# Substitutions in a nanobody against a Zn-dependent hydrolase

The nanobody covered a surface of the Zn-dependent hydrolase formed largely by loops, with an aspartate- and glycine-rich segment, a hydrophobic patch and a group of aromatic side chains. All structures and binding outcomes described here were computed, not measured.

Target sequence: MTSKSRYQVCERVYAVGGDDITGGGDCCIYLVDCNSELLLIDAGVGRNTGRMMDLIGSLGFNPVSISTLILTHAHIDHIGGAKEVRDRTGCVVIAHRMDLDPIENGGSVTGSDLYGVRYDPVKVDRVIEGRSETFRCGDLDLLCIHTPGHTPGSISILIEVEGEKVLFGQDIHGPFFPELGSDLSLWRSSMHRLLELEADILCEGHFGVYYGKEEVRRYIEGYLTYYS

Starting nanobody sequence: QVQLVETGGGLVQPGGSLRLSCTASGFPFSFSSMNWVRQAPGKGLEWLSSISSQGSYTTYADSVKGRFTISRDNAKNTLYLQMNSLQPDDTAVYFCARGPGLLPLLFFDYWGQGTQVTVSS

The two are predicted to dock like this:
């Protein structure tokens, strides 16, 4: 008998960071079990990496097995811990070209000044150049989709586990500030692309996990209406 | 549609106590970090307290630490603020708002209409 952890989203997918897990300031951080390797999606603000790693260990995983870190967009609460994760694990860092400069060099578009934290830049090992690209983590295909709007280089990730489509949608809810690189018109187009995926599970960048195709659709459409 | 409705404000004497409630609908409250913010007459918004989505973490502004307690009941979609040892300087409109904890107020998306708290003899 296997007891499902309160951190487990679904088969192979865990929430290992966020406001109620690692503390305020962190985005939702997701861990994917790729069979002998681990995928980490985002890295938090950088204040709680040790706590996140301890949680990963308590779930029965070895944190140094993180082989892939995908950064969904260049805001400090998603990229702030990336250098420490890479230093501890040797993982391959993946991000989109359109967010590459702030990830590698910092700057005001990261929002680090607004958060009152220092950003420690990280080099990106694999740069996504186009509208989508598939990567492999262990036995899973990771479809990375360019979904700009919240930032120019925002990406969403789709995986399929046990016949269910799991979408890591990043910050669907916004907010949108031109000084942080936001473009609401691009975001609307990106949301319609996400709706076409008909995902079974949505792992949102800050506001948790949504189950069922109808609930996922309602969430995304809700924000399209809110920002109309 | 999203609603946040604050109740429980009113007139109280210095040293007294009030408990504010904020009832939420139209969004997944139990997945949302929530905040209390106040605005005193002629002043800007002052963040007071945050609580994580399941209540595991709370934080407080120095001005209210030790006197105010934030809590939530996710089964009732309700956020609370227990306010003790109230002083005239606590007179303000009190708002509940959804937003990530410890972030600037600019990142809060859903706001209530507010409830007036007046502390005077």
């Amino acid at each position: 008998m296997t007891s499902k952890s309160r951190y487990q989203v679904c088969e192979r997918v865990y929430a290992v960071g966020g406001d109620d897990i690692t503390g305020g300031g962190d985005c939702c951080i997701y861990l994917v079990d790729c069979n002998s390797e681990l995928l980490l999606i985002d890295a938090g603000v950088g204040r709680n990496t040790g706590r996140m790693m301890d949680l990963i260990g308590s779930l029965g995983f070895n944190p140094v097995s993180i082989s892939t870190l995908i950064l969904t967009h260049a805001h400090i609460d998603h990229i702030g811990g990336a250098k420490e994760v890479r230093d501890r694990t040797g993982c391959v860092v993946i991000a989109h070209r359109m967010d590459l400069d702030p990830i590698e060099n910092g700057g005001s578009v990261t929002g680090s000044d607004l958060y009152g934290v220092r950003y420690d830049p990280v080099k990106v090992d694999r740069v996504i150049e186009g509208r989508s690209e598939t990567f492999r983590c262990g036995d899973l295909d990771l479809l990375c989709i360019h979904t700009p709007g919240h930032t120019p280089g925002s990406i969403s990730i789709l995986i399929e586990v046990e016949g269910e489509k799991v979408l890591f949608g990043q910050d669907i809810h916004g907010p949108f500030f031109p000084e942080l690189g936001s473009d609401l018109s691009l975001w609307r187009s990106s949301m319609h692309r996400l709706l076409e995926l008909e995902a079974d599970i949505l792992c949102e960048g800050h506001f948790g996990v949504y189950y069922g195709k109808e609930e996922v659709r309602r969430y995304i459409e809700g924000y399209l209406t809110y920002y109309s | 549609q999203v609603q946040l409705v604050e109740t429980g404000g009113g007139l109280v004497q210095p040293g007294g106590s009030l408990r504010l409630s904020c009832t939420a609908s139209g969004f997944p409250f139990s997945f949302s970090s929530m905040n209390w913010v106040r605005q005193a007459p002629g002043k800007g918004l002052e963040w007071l307290s945050s609580i994580s989505s399941q209540g595991s973490y709370t934080t407080y502004a120095d001005s209210v630490k030790g006197r105010f307690t934030i809590s939530r009941d996710n089964a009732k979609n309700t956020l609370y603020l227990q306010m003790n040892s109230l002083q005239p300087d606590d007179t303000a409109v009190y708002f509940c708002a959804r937003g990530p904890g410890l972030l600037p107020l600019l990142f809060f998306d859903y706001w209530g209409q507010g409830t007036q708290v007046t502390v005077s003899s």

Residues were numbered sequentially along each chain, not by an antibody scheme. Of the starting binder's three recognition loops, CDR1 lay against target Phe207, Gly208 and Tyr210, while CDR2 hydrogen-bonded to target Asp19 and Asp20. CDR3 reached target Leu114, Tyr115, Phe177 and Leu180, as well as Phe207, Tyr223 and Tyr226.

## 1. Lysine in place of Arg98

With lysine in place of Arg98 in CDR3, the complex was predicted to be less stable. The arginine had rested against target Phe207 and hydrogen-bonded to Tyr223, whereas the variant could not be placed reliably. Since lysine kept the positive charge, the reach and flat shape of the guanidinium group may have mattered.

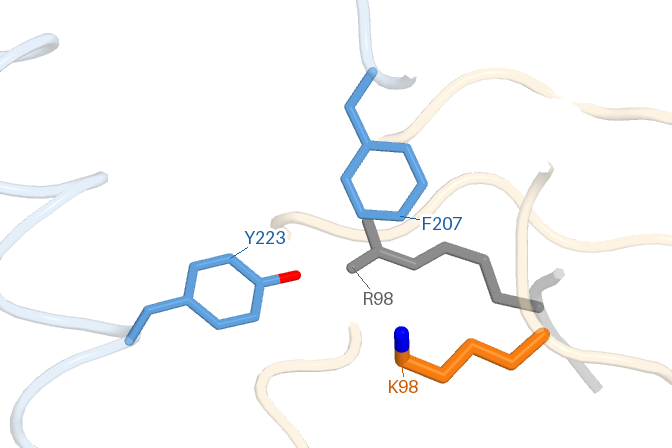
Binder Arg98 (gray) and its lysine replacement (orange) are shown with target Phe207 and Tyr223 (blue). Each close-up shows one of several predicted models, with close polar atoms joined by dashes; only those that persist from model to model count as bonds in the text.

## 2. Lysine in place of Arg98 and leucine in place of Phe107

With lysine at 98 and leucine at 107, the binder likely ranked below the starting design. Phe107 in CDR3 had contacted target Tyr115, Phe177 and Leu180. No dependable binding geometry emerged, and because the lysine was unfavorable by itself, the effect of the smaller leucine remained unresolved.

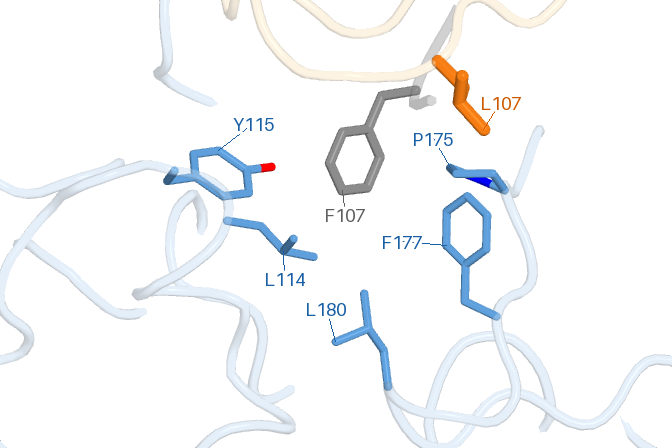
Leucine in place of Phe107 is overlaid on the earlier pose, near target Tyr115, Phe177 and Leu180.

## 3. Glutamine in place of Ser53

Glutamine in place of Ser53 in CDR2 was flagged as probably binding more loosely than the starting design. The serine had formed a backbone hydrogen bond with target Asp19. A longer side chain may have crowded this closely fitted loop, although the variant's placement was too uncertain to confirm that.

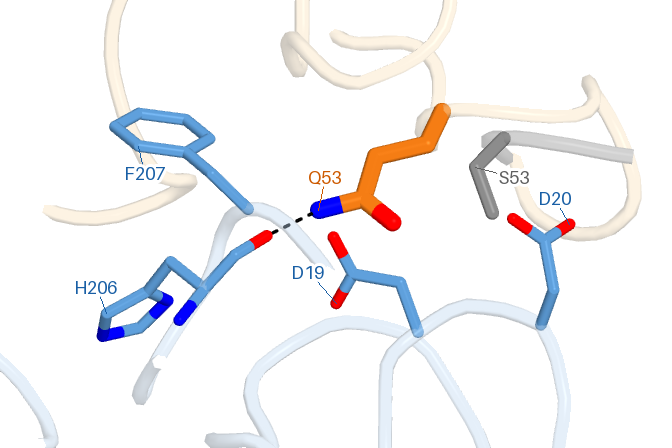
Glutamine in place of Ser53 is shown with target Asp19, Asp20, His206 and Phe207.

## 4. Asparagine in place of Phe31

Against the target, the form with asparagine in place of Phe31 was predicted to perform better than the starting design. The CDR1 phenyl ring had packed against target Phe207 and Gly208, while the small amide only grazed His206, Phe207 and Val209. Elsewhere, binder Asp109 gained a hydrogen bond to target Tyr223, so removing bulk may have let the binder settle more favorably. This variant became the best design so far.

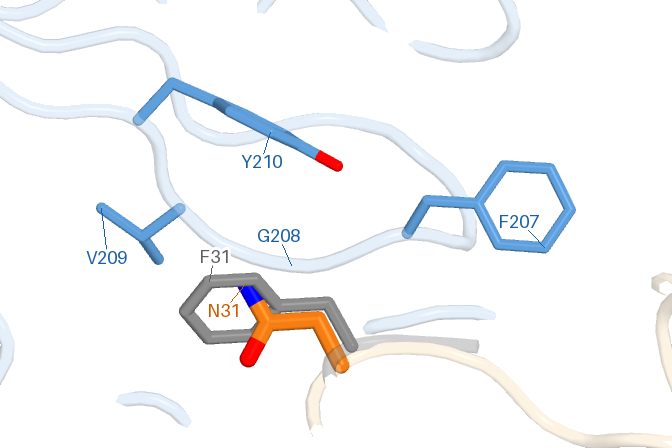
Asparagine in place of Phe31 is shown with target Phe207, Gly208, Val209 and Tyr210.

## 5. Asparagine in place of both Ser56 and Pro100

The variant with asparagine at 56 and 100 was dropped, as it was computed to bind worse. In CDR2, Asn56 kept the serine's hydrogen bonding to target Asp20 and added packing. In CDR3, position 100 exchanged contact with target His206 for packing on Pro175 and a backbone hydrogen bond to His173. Binder Leu102, Leu106 and Asp109 lost interactions with target Gly24, Phe177 and Tyr223, respectively. Removing the rigid proline may have disturbed CDR3, but neither substitution was tested alone.

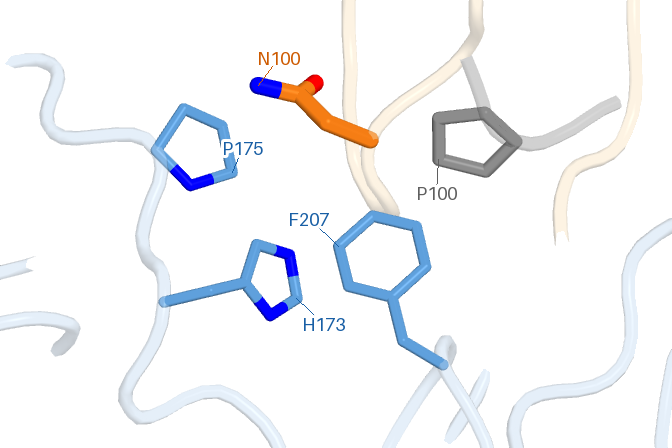
Asparagine in place of Pro100 is shown with target His173, Pro175 and Phe207, the old binder overlaid on the new pose.

## 6. Glutamate in place of Ser33

Predicted affinity was maintained with glutamate in place of Ser33 in CDR1. The serine had scarcely reached target Asp19, whereas glutamate packed against it and brought like charges together. Packing and repulsion may have offset each other, and binder Tyr57 also lost contact with target Thr22. The variant was not adopted.

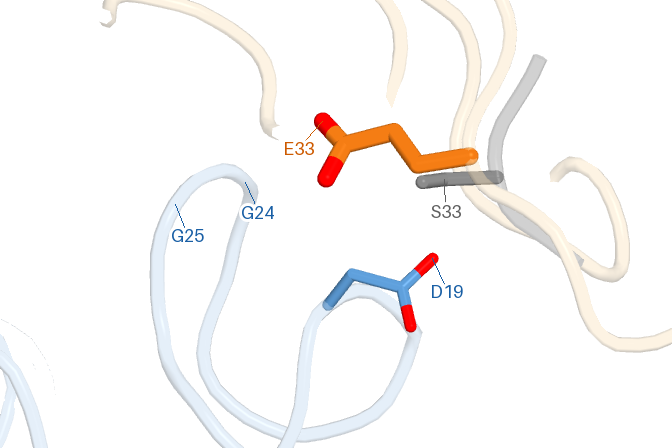
Glutamate in place of Ser33 is shown with target Asp19, Gly24 and Gly25.

## 7. Phenylalanine in place of Leu103

Following the introduction of phenylalanine in place of Leu103, the modelled complex was about equally stable. The CDR3 leucine had packed against target Tyr115, but the larger ring only brushed Leu114 and Tyr115. Binder Asn31 gained contact with target Gly208, possibly compensating. Leucine was retained.

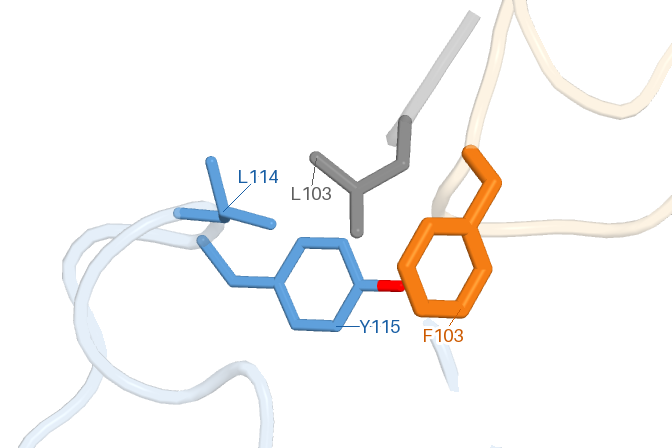
Phenylalanine in place of Leu103 is shown with target Leu114 and Tyr115.

## 8. Glutamate in place of Ser33 and serine in place of Gly99

With glutamate at 33 and serine at 99, the binder likely ranked above the best design so far. Glu33 again lay near the like charge of target Asp19, and Ser99 in CDR3 lightly touched target Phe207, where glycine had made no consistent contact. The binder shifted, so that its Asn31 packed against target Phe207 and hydrogen-bonded to that residue's backbone and to Tyr210. Binder Pro100, Leu102 and Leu106 lost contact with target His206, Gly24 and Phe177, respectively.

Glutamate alone had been neutral, which pointed to Ser99 or the combination, perhaps acting through the new Asn31 interactions. Both substitutions were carried forward.

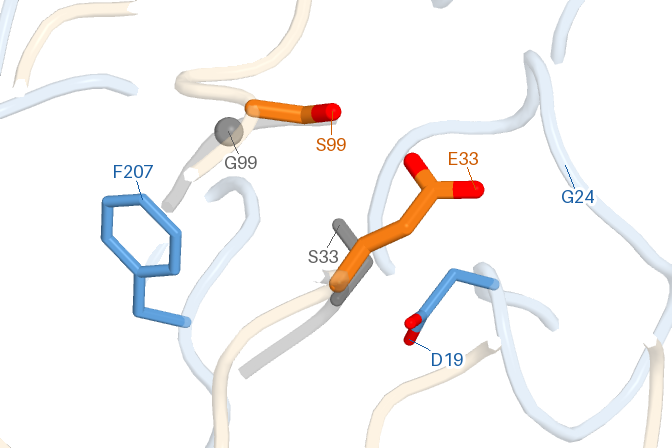
Glutamate in place of Ser33 and serine in place of Gly99 are shown with target Asp19, Gly24 and Phe207.

## 9. Arginine in place of Ser32

Arginine in place of Ser32 was flagged as probably binding far more loosely than the best design so far. The CDR1 serine had made only marginal contact with target Phe207, and the variant gave no reliable pose. A long, charged side chain may not have fitted next to binder Asn31.

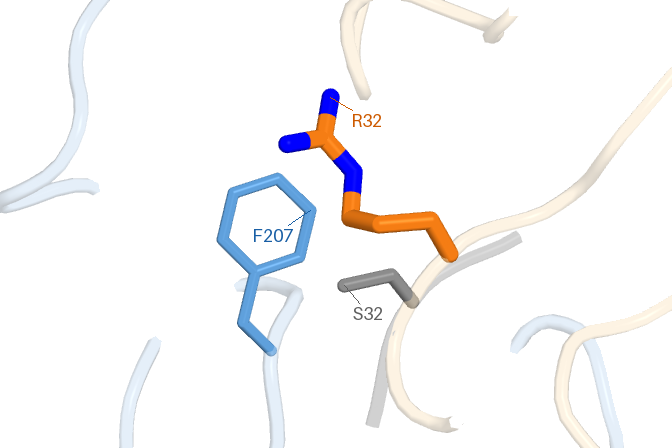
Arginine in place of Ser32 is shown with target Phe207.

## 10. Lysine in place of Glu33

The form with lysine in place of Glu33 was predicted to perform worse than the best design so far. A salt bridge to target Asp19 replaced the like-charge pairing, and binder Tyr57 gained contact with target Gly24. However, binder Ser53 moved its hydrogen bonding from target Asp19 to Asp20, and binder Ser52 and Pro28 lost their packing on target Asp20 and Tyr210, respectively. This rearrangement apparently cost more than the salt bridge supplied, and Glu33 stayed.

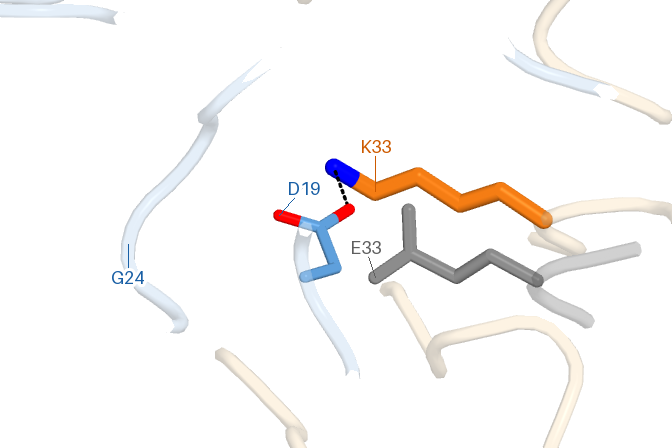
Lysine in place of Glu33 is shown with target Asp19 and Gly24.

## 11. Isoleucine in place of Pro28

The variant with isoleucine in place of Pro28 brought no predicted gain or loss. Both residues packed against target Tyr210, suggesting that either nonpolar side chain suited this CDR1 position. Binder Glu33 gained packing on target Asp19 without evident benefit, and proline was kept.

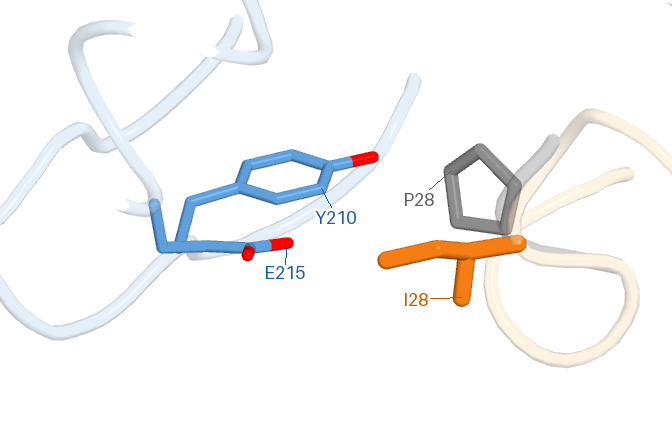
Isoleucine in place of Pro28 is shown with target Tyr210 and Glu215.

## 12. Phenylalanine in place of Tyr110

Computed affinity was essentially unchanged with phenylalanine in place of Tyr110 in CDR3. Both rings lay against target Tyr226, so the hydroxyl group appeared to contribute little in this design. Tyrosine was retained.

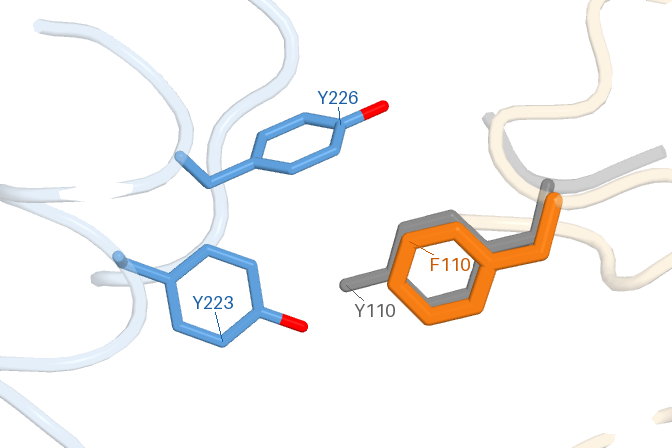
Phenylalanine in place of Tyr110 is shown with target Tyr223 and Tyr226.

## 13. Phenylalanine in place of Asn31

Following the return of phenylalanine in place of Asn31, the complex was predicted to be far less stable. The substitution removed the amide that had hydrogen-bonded to target Tyr210 and the Phe207 backbone, and the binder could no longer be positioned with confidence. The starting design had accommodated this ring, so the shifted pose probably depended more heavily on a small polar residue. Asn31 remained.

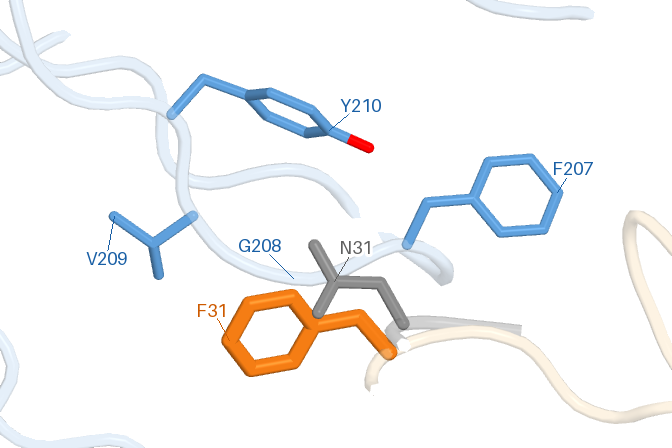
Phenylalanine in place of Asn31 is shown with target Phe207, Gly208, Val209 and Tyr210.

## 14. Arginine in place of Pro104

With arginine in place of Pro104 in CDR3, the binder likely ranked above the best design so far. The proline had contacted target Leu114 and Phe177, whereas arginine lay against Gly24 in the target's acidic loop. Binder Leu103 took up contact with target Phe177, and binder Leu102 left target Tyr115. Replacing proline may have let CDR3 repack, and a positive charge may have suited the acidic surroundings, although no salt bridge appeared. Arg104 was carried forward.

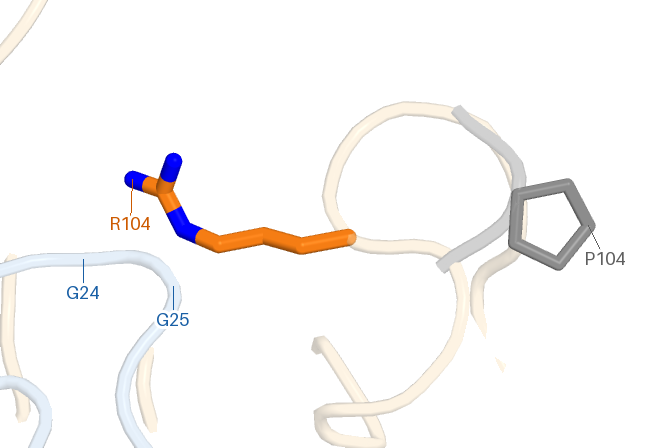
Arginine in place of Pro104 is shown with target Gly24 and Gly25, the old binder overlaid on the new pose.

## 15. Tyrosine in place of Gly55 and serine in place of Leu102

The pairing of tyrosine at 55 and serine at 102 was flagged as probably binding far more loosely than the best design so far. Position 55 kept its backbone hydrogen bond to target Asp20. Binder Leu102 had nestled among target His75, Pro175, Phe177 and Leu180; serine retained only Pro175, while adding hydrogen bonds to target Asp171 and His206.

Binder Pro100, Gly101 and Leu103 also lost interactions, although binder Ser56 gained hydrogen bonds to target Arg6 and the Asp20 backbone. Lost hydrophobic packing was a plausible cause, but an effect of Tyr55 could not be excluded.

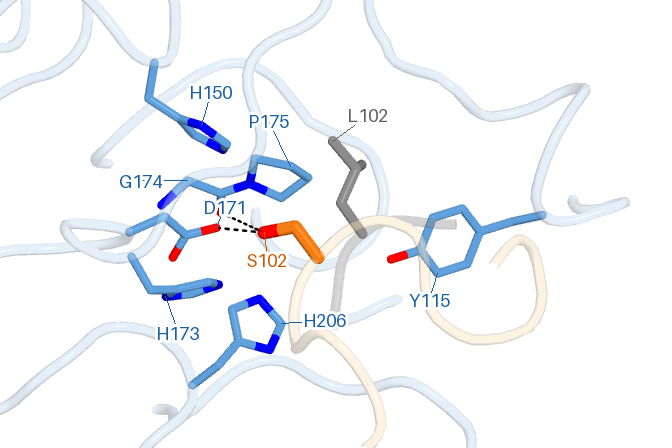
Serine in place of Leu102 is shown with target residues including Asp171, Pro175 and His206.

## 16. Histidine in place of Gln54 and threonine in place of Phe107

The form with histidine at 54 and threonine at 107 was predicted to perform far worse than the best design so far. His54 preserved the glutamine's packing and backbone hydrogen bond with target Asp20. Phe107 had covered target Pro175 and Phe177, but threonine reached only Phe177, and binder Leu102 moved from target Leu180 to Tyr115. The contacts suggested that losing the aromatic ring was costly, though the substitutions were not separated.

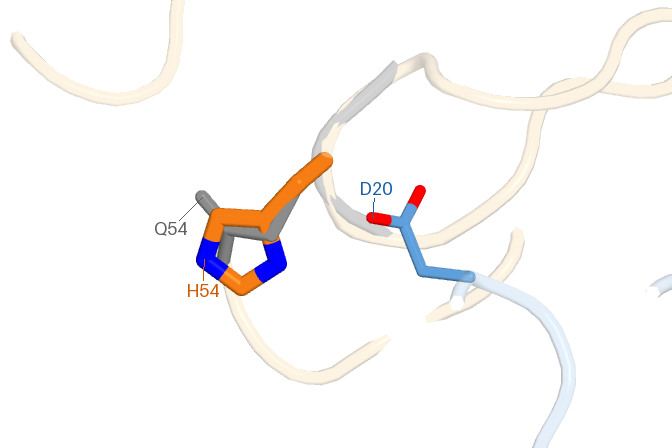
Histidine in place of Gln54 is shown with target Asp20.

## The final design and what the predictions favored

The best design overall was variant 14, which carried Asn31, Glu33, Ser99 and Arg104. It was predicted to bind far better than the starting nanobody, with moderate confidence in the modelled interface.

Final nanobody sequence: QVQLVETGGGLVQPGGSLRLSCTASGFPFSNSEMNWVRQAPGKGLEWLSSISSQGSYTTYADSVKGRFTISRDNAKNTLYLQMNSLQPDDTAVYFCARSPGLLRLLFFDYWGQGTQVTVSS

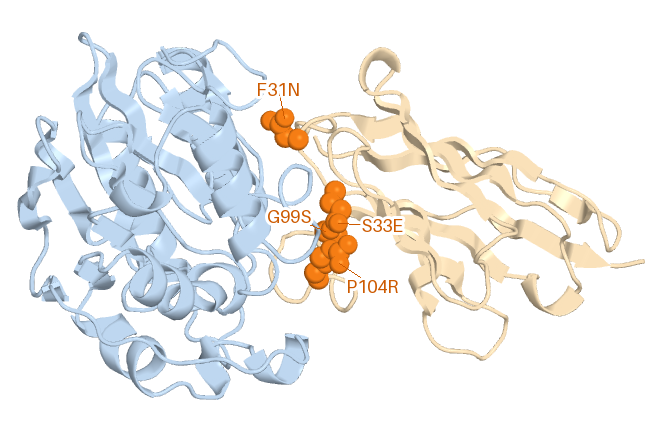
The final complex is shown with the target in pale blue, the binder in pale orange and the side chains that differ from the start as orange spheres.

At the target's acidic loop, the predictions favored a CDR2 whose residues 52 to 56 hydrogen-bonded to target Asp19 and Asp20, largely through backbone bonds, with a small serine at 53 and Tyr57 packed alongside. Around target Phe207, Tyr210 and Tyr223, they favored a compact amide at binder position 31 and arginine at 98, with Ser99 and Glu33 accepted as a pair. The hydrophobic patch was best served by bulky nonpolar residues at binder positions 102, 103 and 107, with arginine preferred to proline at 104. Positions 28, 103 and 110 tolerated the nonpolar alternatives tried.

The predictions disfavored bulkier residues at binder positions 31, 32 and 53, lysine at 98, and lysine at 33 despite its salt bridge. They also argued against removing Pro100 or making 102 or 107 small and polar, although that evidence came only from paired substitutions.